Student: How does a binder cover an oily helical surface while accommodating the charged side chains around it? That is the problem at this site on an OsmC family peroxiredoxin from Myxococcia.

The target: MVEIQVVYEGDLHTRCTHGPSGSALETDAPKDNEGRGERFSPTDLLATSLGSCMLTTMGILARRRGWAFEGARARVEKHMVATPERRIGRLVVALELPAVPGEARPLLERAAHACPVKRSLHPDVAVDVHFRWDV

The starting nanobody: QVKLQQSGGGLVQPGGSLRLSCAASESISSDYVGGWYRQAPGNQRELVATIFSDGGTYYADSVKGRFTISRDNAKNTVYLQMNNLEPGDTAVYYCNLWRFPSDYGLADYWGQGTQVTVSS

Folding the sequences together gives this model.
């Protein structure tokens, strides 16, 4: 069990503290939703968590196999829908990945799709993942 | 903990065939990825073949067309059929099963190794 404390500080702004580590982050509602838009929004954090999770699960496998993985990066696009209700409709994840043995690529791609955040998303959220190797 | 028991292997002449088996102590019908690796003396362990839970397969270029990986979920067993064996295929072969269980780290299991020797 991991406890995260979230405090509403006014002006549609929150402060979040990760209990085990004391690490903190802050959120704002986005400007197009009456927020300040100076920090990640709550749905930006959801999108961020997908990119981070995919890289983390890939990194775990790569480390266990001795494949160098440093410098891997993800770009995540968050696409909102307004109807029938406001939500994330699509997340596009572009992974830019270093050289690994060619036979490792399909295993690492499977690891990305196995990430717990992806498995925790509502089925109606479309997830498009693109792998670019040797970049 | 999943235990992997390997069988098969041995000495064979060039052009010959062998079939390796890897029996798991519990069901592999979930999202386990099956694989065979090999390690010759003085070399790093290399991935030879992969089979995903949906039946998709991948092969190293050095064995493509000669080796076939398969799985029998009812017997919790992964197989490697090795045809047209060459002296360069001589190695200890290790089976592997891995997956990411929900919310927890990598589950990664290895067989004990099976010697394959192709006499020149």
């Amino acid at each position: 069990m991991v406890e995260i404390q979230v405090v509403y500080e006014g002006d549609l702004h929150t402060r979040c503290t990760h209990g085990p580590s004391g690490s903190a982050l802050e959120t704002d509602a986005p400007k197009d939703n009456e927020g300040r838009g100076e920090r990640f929004s709550p749905t930006d954090l959801l999108a961020t968590s997908l990119g981070s999770c995919m890289l983390t699960t890939m990194g775990i496998l790569a480390r266990r196999r001795g494949w160098a993985f440093e410098g891997a990066r993800a770009r995540v696009e968050k696409h909102m829908v307004a109807t029938p209700e406001r939500r994330i409709g699509r997340l596009v994840v572009a992974l830019e990945l270093p050289a690994v043995p060619g036979e490792a690529r399909p295993l690492l791609e499977r690891a990305a799709h196995a990430c717990p955040v992806k498995r925790s998303l509502h089925p109606d959220v479309a997830v498009d993942v693109h792998f670019r190797w040797d970049v | 903990q999943v235990k992997l028991q390997q069988s098969g292997g041995g000495l064979v002449q060039p052009g010959g065939s062998l079939r390796l088996s890897c029996a798991a102590s519990e069901s592999i019908s979930s999202d386990y990825v099956g694989g065979w690796y090999r390690q010759a003396p003085g070399n790093q362990r290399e991935l030879v073949a992969t089979i995903f839970s949906d039946g998709g397969t991948y092969y190293a270029d050095s064995v493509k067309g000669r080796f076939t990986i398969s799985r029998d979920n009812a017997k919790n067993t992964v197989y490697l059929q090795m045809n047209n064996l060459e002296p360069g295929d001589t190695a200890v072969y290790y089976c592997n099963l891995w997956r990411f269980p929900s919310d927890y780290g990598l589950a990664d299991y290895w067989g004990q190794g099976t010697q394959v020797t192709v006499s020149s």

Tutor: Initially, the nanobody's CDR3 loop lies across target Ile60, Leu61 and Ala111 and pairs its Asp108 with target Arg64 and Arg65. CDR2 meets target Pro106, Leu107 and Arg110. Numbering is sequential along each chain. All structures, and all judgments that binding rises or falls, are computed rather than measured.

Student: Is a nanobody variant with Phe52 to Leu and Ser102 to Lys likely to gain or lose affinity?

Tutor: Likely to lose a great deal. Phe52 in CDR2 rests against target Pro106 and Arg110, while Ser102 in CDR3 only grazes target Arg119. The variant cannot be placed reliably, so neither replacement can be singled out.

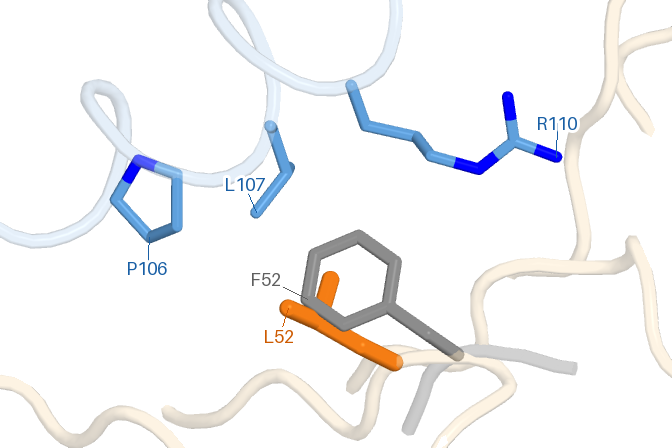
Binder Phe52 (old side chain, gray) to Leu (new, orange), beside target Pro106, Leu107 and Arg110 (blue). These views use one predicted model apiece and draw its polar contacts as dashes; a bond that most other predictions lack is treated as absent in the text.

Student: Is Phe100 to Gln worth synthesizing for tighter binding?

Tutor: No, it is predicted to bind far worse. This CDR3 ring covers target Thr57, Ile60, Ala111 and Ala114, and with glutamine no dependable complex emerges. A polar amide probably suits that largely nonpolar patch poorly.

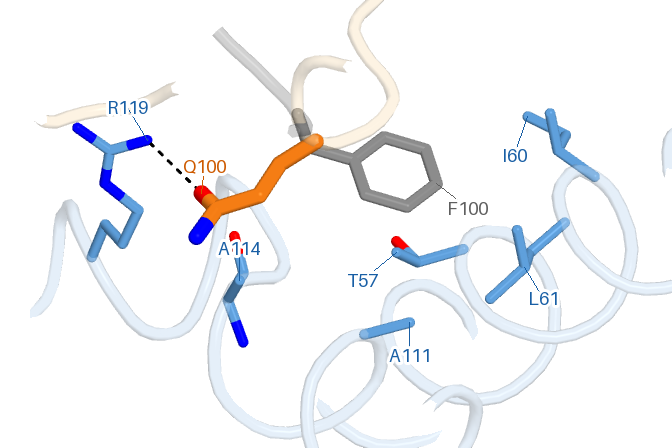
Binder Phe100 to Gln, near target Thr57, Ile60, Ala111 and Ala114.

Student: What happens to binding with Phe100 to Asp and Asp108 to Gln?

Tutor: Predicted binding drops sharply, and the docking becomes uncertain. Plausibly, charge is unwelcome in the ring's oily site, and neutral glutamine cannot keep the salt bridges to target Arg64 and Arg65.

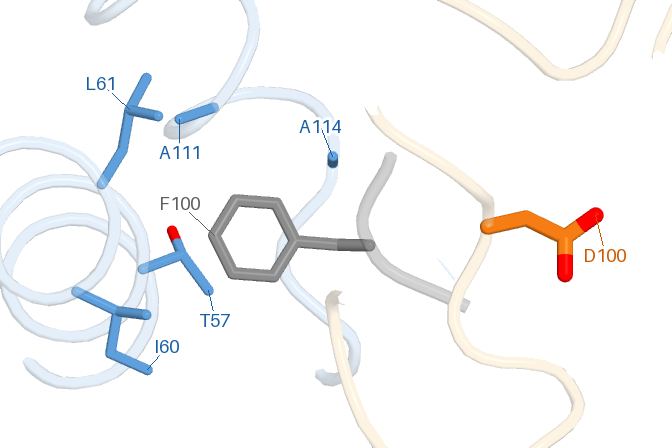
Binder Phe100 to Asp, overlaid on the parent's pose, near target Thr57, Ile60, Ala111 and Ala114.

Student: If my budget covers only improvements, does Phe100 to Ser with Asp103 to Met qualify?

Tutor: It doesn't; modelled binding goes far down, with no trustworthy placement. Serine is probably too small and polar to replace the ring. Asp103 in CDR3 merely brushes target Pro116, and methionine's effect there is unclear.

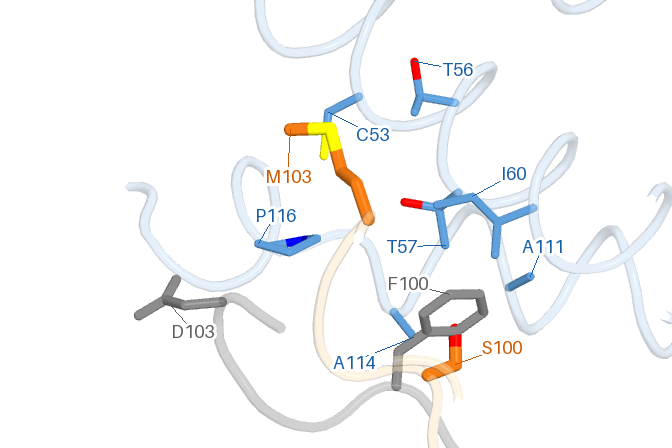
Binder Phe100 to Ser and Asp103 to Met, near target Thr57, Ile60, Ala114 and Pro116.

Student: Do Trp98 to Tyr and Phe100 to Tyr weaken or strengthen the association?

Tutor: They strengthen it greatly in the prediction, making this the parent sequence. In CDR3, Trp98 touches target Leu61, Leu107, Arg110 and Ala111; the smaller Tyr98 keeps only Leu61. The binder shifts, and Tyr100 lies against target Arg110, Ala111 and Ala114, hydrogen bonding to the Leu107 backbone. Binder Leu47 gains target Trp67, although binder Asp31 loses a salt bridge and Leu106 leaves target Ile60 and Leu61. A ring that also hydrogen bonds may help, but the credit belongs to the pair.

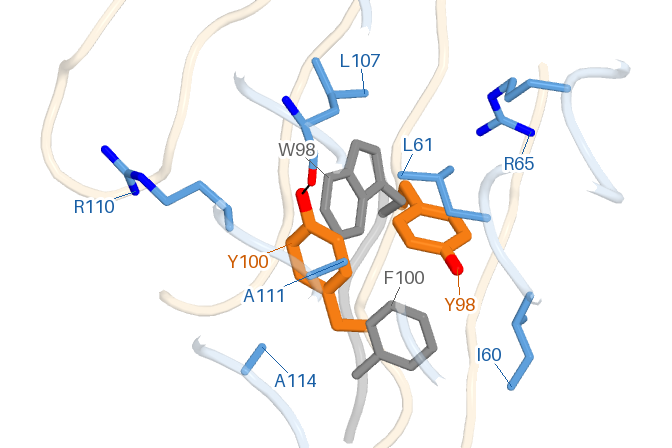
Binder Trp98 to Tyr and Phe100 to Tyr, near target Leu61, Leu107, Arg110 and Ala111.

Student: Characterise the effect of Phe52 to Tyr with Pro101 to Leu.

Tutor: Very unfavourable: predicted binding suffers. Phe52 spans target Pro106, Leu107 and Arg110, whereas Tyr52 retains only Arg110. In CDR3, Leu101 loses proline's contact with target Thr57. The binder also shifts, taking its Thr50 off target Leu107, so poorer nonpolar packing may be responsible.

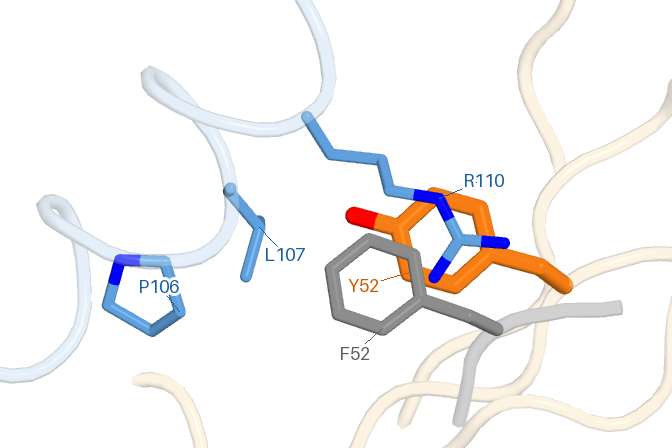
Binder Phe52 to Tyr, beside target Pro106, Leu107 and Arg110.

Student: Would Phe52 to Met with Leu106 to Val gain or lose affinity?

Tutor: It is expected to lose heavily. Yet Met52 still meets target Pro106, Leu107 and Arg110, and Val106, like leucine, touches target Arg64. The contacts don't explain this loss.

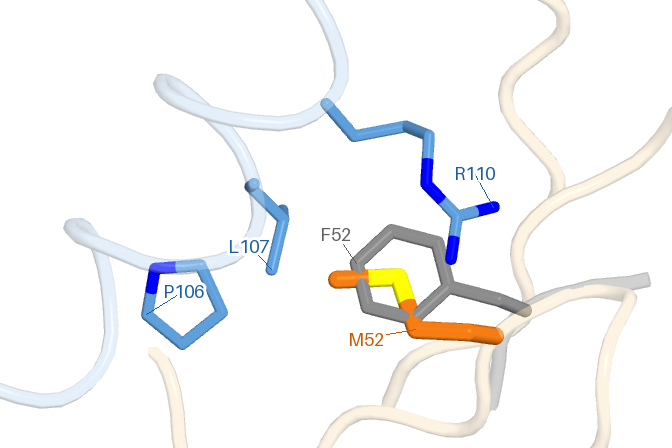
Binder Phe52 to Met, beside target Pro106, Leu107 and Arg110.

Student: Is Phe52 to Leu with Tyr59 to Asn worth making?

Tutor: No, its computed binding is much worse. Leu52 only skims target Arg110, and Asn59 in CDR2 loses tyrosine's faint contact with target Glu103. Binder Leu47 and Ala60 also part from target Trp67 and Glu103, respectively, suggesting that this flank loosens.

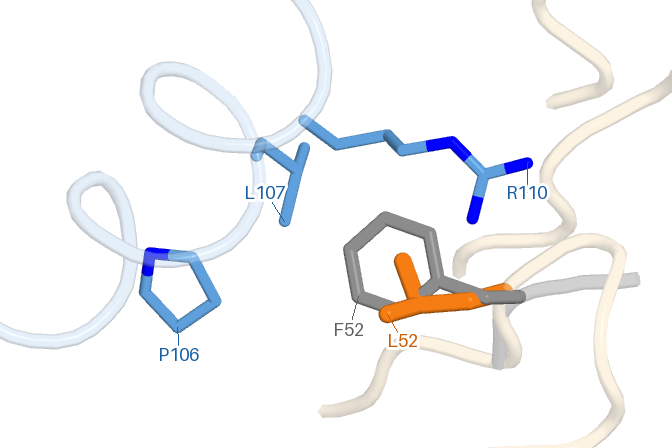
Binder Phe52 to Leu, beside target Pro106, Leu107 and Arg110.

Student: Suppose the replacements are Tyr58 to Trp and Asn96 to Val. What happens?

Tutor: Predicted binding decreases steeply, leaving no credible arrangement. Tyr58 in CDR2 leans on target Pro106, and Asn96 in CDR3 hydrogen bonds to target Arg65. Valine's side chain cannot make that bond, and tryptophan may be too bulky; either could matter.

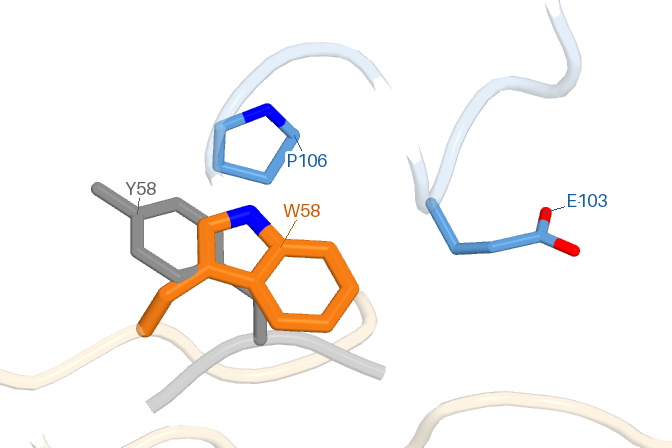
Binder Tyr58 to Trp, near target Glu103 and Pro106.

Student: Does Thr50 to Ile with Tyr100 to Gln earn a place in my budget?

Tutor: It doesn't; expected binding plunges, and the model cannot position the binder with confidence. Thr50 in CDR2 touches target Leu107, whose backbone bonds to binder Tyr100. Losing the ring probably hurts again, though isoleucine may contribute.

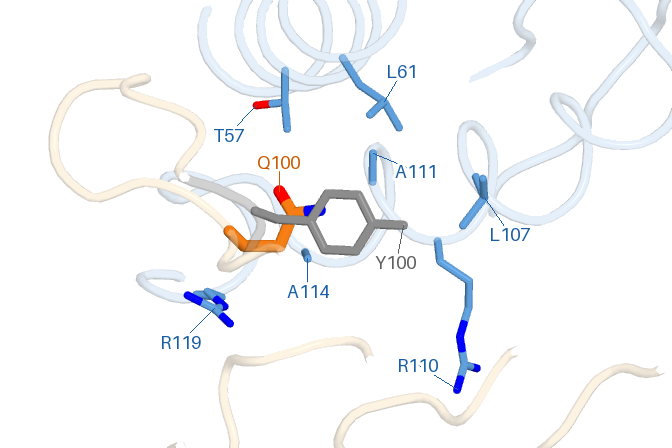
Binder Tyr100 to Gln, near target Leu107, Arg110, Ala111 and Ala114.

Student: Does Gly56 to Asp weaken or strengthen the association?

Tutor: It is predicted to strengthen it, and this variant becomes the parent sequence. Gly56 in CDR2 has no lasting target contact, while Asp56 forms a salt bridge with target Arg110. That charge pairing apparently outweighs binder Leu47 losing touch with target Leu107.

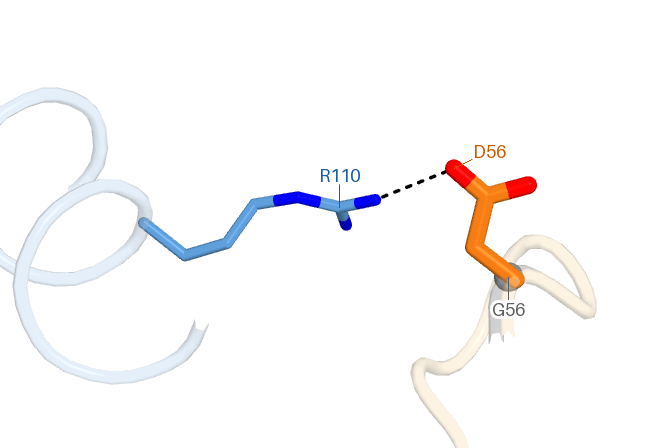
Binder Gly56 to Asp, beside target Arg110.

Student: How would you characterise Tyr58 to Met with Tyr100 to Ile?

Tutor: Unfavourable: modelled binding suffers. Met58 keeps target Pro106 and adds Glu103. Ile100 touches target Thr57, Ala111 and Ala114 but gives up Arg110 and the backbone hydrogen bond. Nonpolar bulk may only partly substitute for tyrosine, though the two replacements aren't separated.

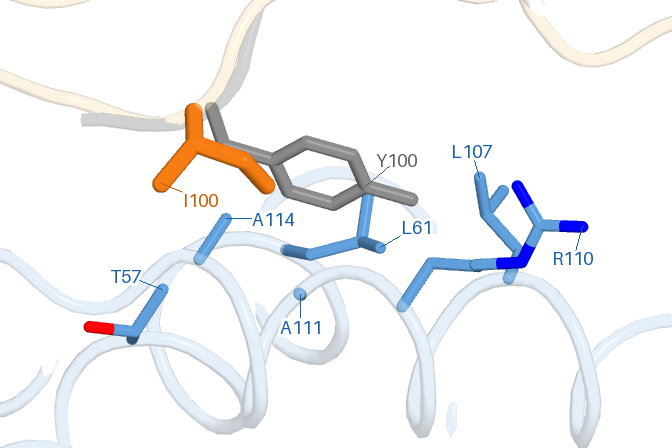
Binder Tyr100 to Ile, near target Thr57, Leu107, Ala111 and Ala114.

Student: Is Phe52 to Met alone likely to gain or lose affinity?

Tutor: Likely to lose it, by the prediction. Both side chains reach target Pro106, Leu107 and Arg110, so the contacts offer no explanation. Perhaps a flat, rigid ring fits against proline and arginine better than a flexible chain.

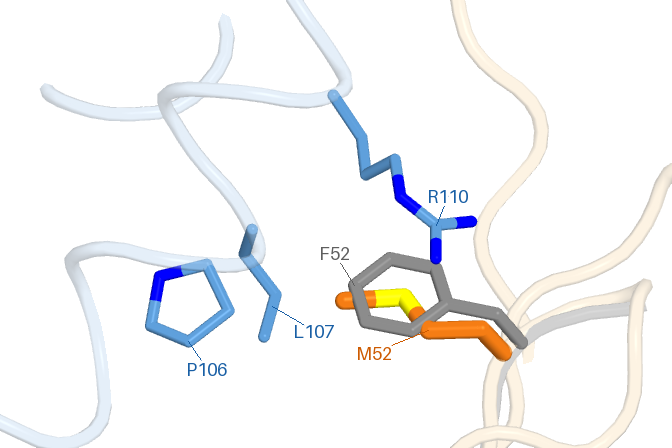
Binder Phe52 to Met, with target Pro106, Leu107 and Arg110.

Student: Is Pro101 to Ile with Leu106 to Met worth synthesizing?

Tutor: Yes, predicted binding improves, and this is now the parent sequence. Ile101 gives up proline's contacts with target Thr57 and Ile60. Where Leu106 touches only target Arg64, the longer Met106 also covers Ile60 and Leu61. Binder Leu47 and Tyr98 gain target Leu107, Phe52 leaves target Pro106, and Tyr100 moves its hydrogen bond to the target's Thr57 backbone. Better coverage of the oily patch may explain the pair's gain.

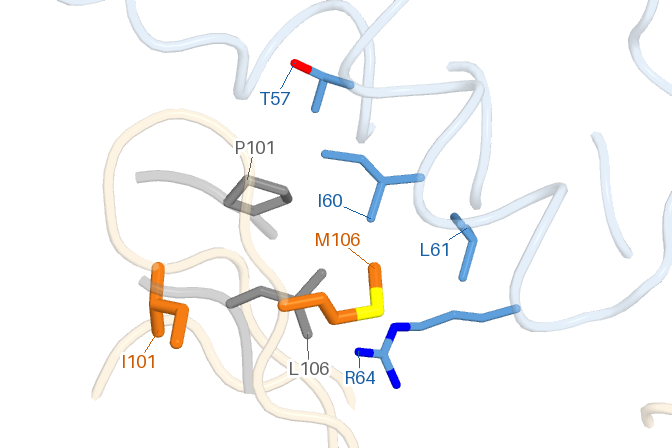
Binder Pro101 to Ile and Leu106 to Met, near target Thr57, Ile60, Leu61 and Arg64.

Student: What happens with Phe52 to Leu and Tyr98 to Leu?

Tutor: Computed binding decreases greatly. Both positions lose target Leu107, with Leu52 keeping target Arg110 and Leu98 keeping target Leu61. Binder Asp56 also loses its salt bridge to Arg110, and a new hydrogen bond there from binder Ser53 seemingly cannot compensate.

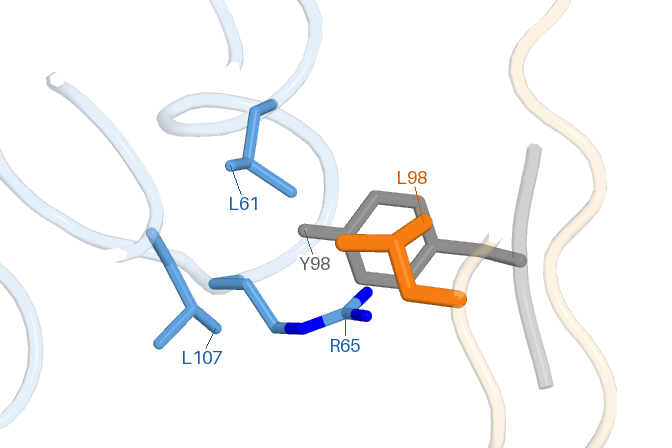
Binder Tyr98 to Leu, near target Leu61, Arg65 and Leu107.

Student: Which design comes out best overall?

Tutor: The one carrying Gly56 to Asp, Trp98 to Tyr, Phe100 to Tyr, Pro101 to Ile and Leu106 to Met. It is predicted to bind far better than the start, with a confidently modelled interface.

Its sequence: QVKLQQSGGGLVQPGGSLRLSCAASESISSDYVGGWYRQAPGNQRELVATIFSDGDTYYADSVKGRFTISRDNAKNTVYLQMNNLEPGDTAVYYCNLYRYISDYGMADYWGQGTQVTVSS

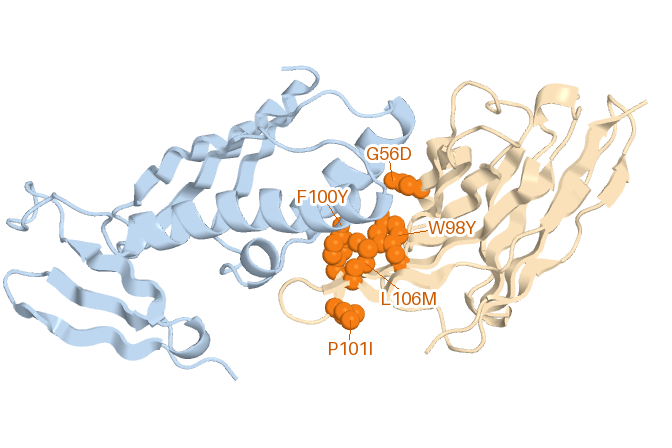
The final complex, with the target pale blue, the binder pale orange and side chains that differ from the start as orange spheres.

Student: So what does this target want from a binder?

Tutor: The predictions favor aromatic and nonpolar side chains over its oily centre. Binder Tyr98 spans target Leu61 and Leu107, while binder Tyr100, Tyr104 and Met106 gather around target Ile60, with Tyr100 adding a backbone hydrogen bond. The gains at binder positions 98, 100, 101 and 106 come in pairs, so their individual shares are unknown.

They also favor acidic partners for the arginines: binder Asp54 and Asp56 for target Arg110, and binder Asp108 for target Arg64 and Arg65, with binder Tyr37 and Asn96 hydrogen bonding to Arg65.

Keep binder Phe52, since every variant replacing it fares worse, and avoid trading the ring at position 100 for a smaller polar or charged side chain.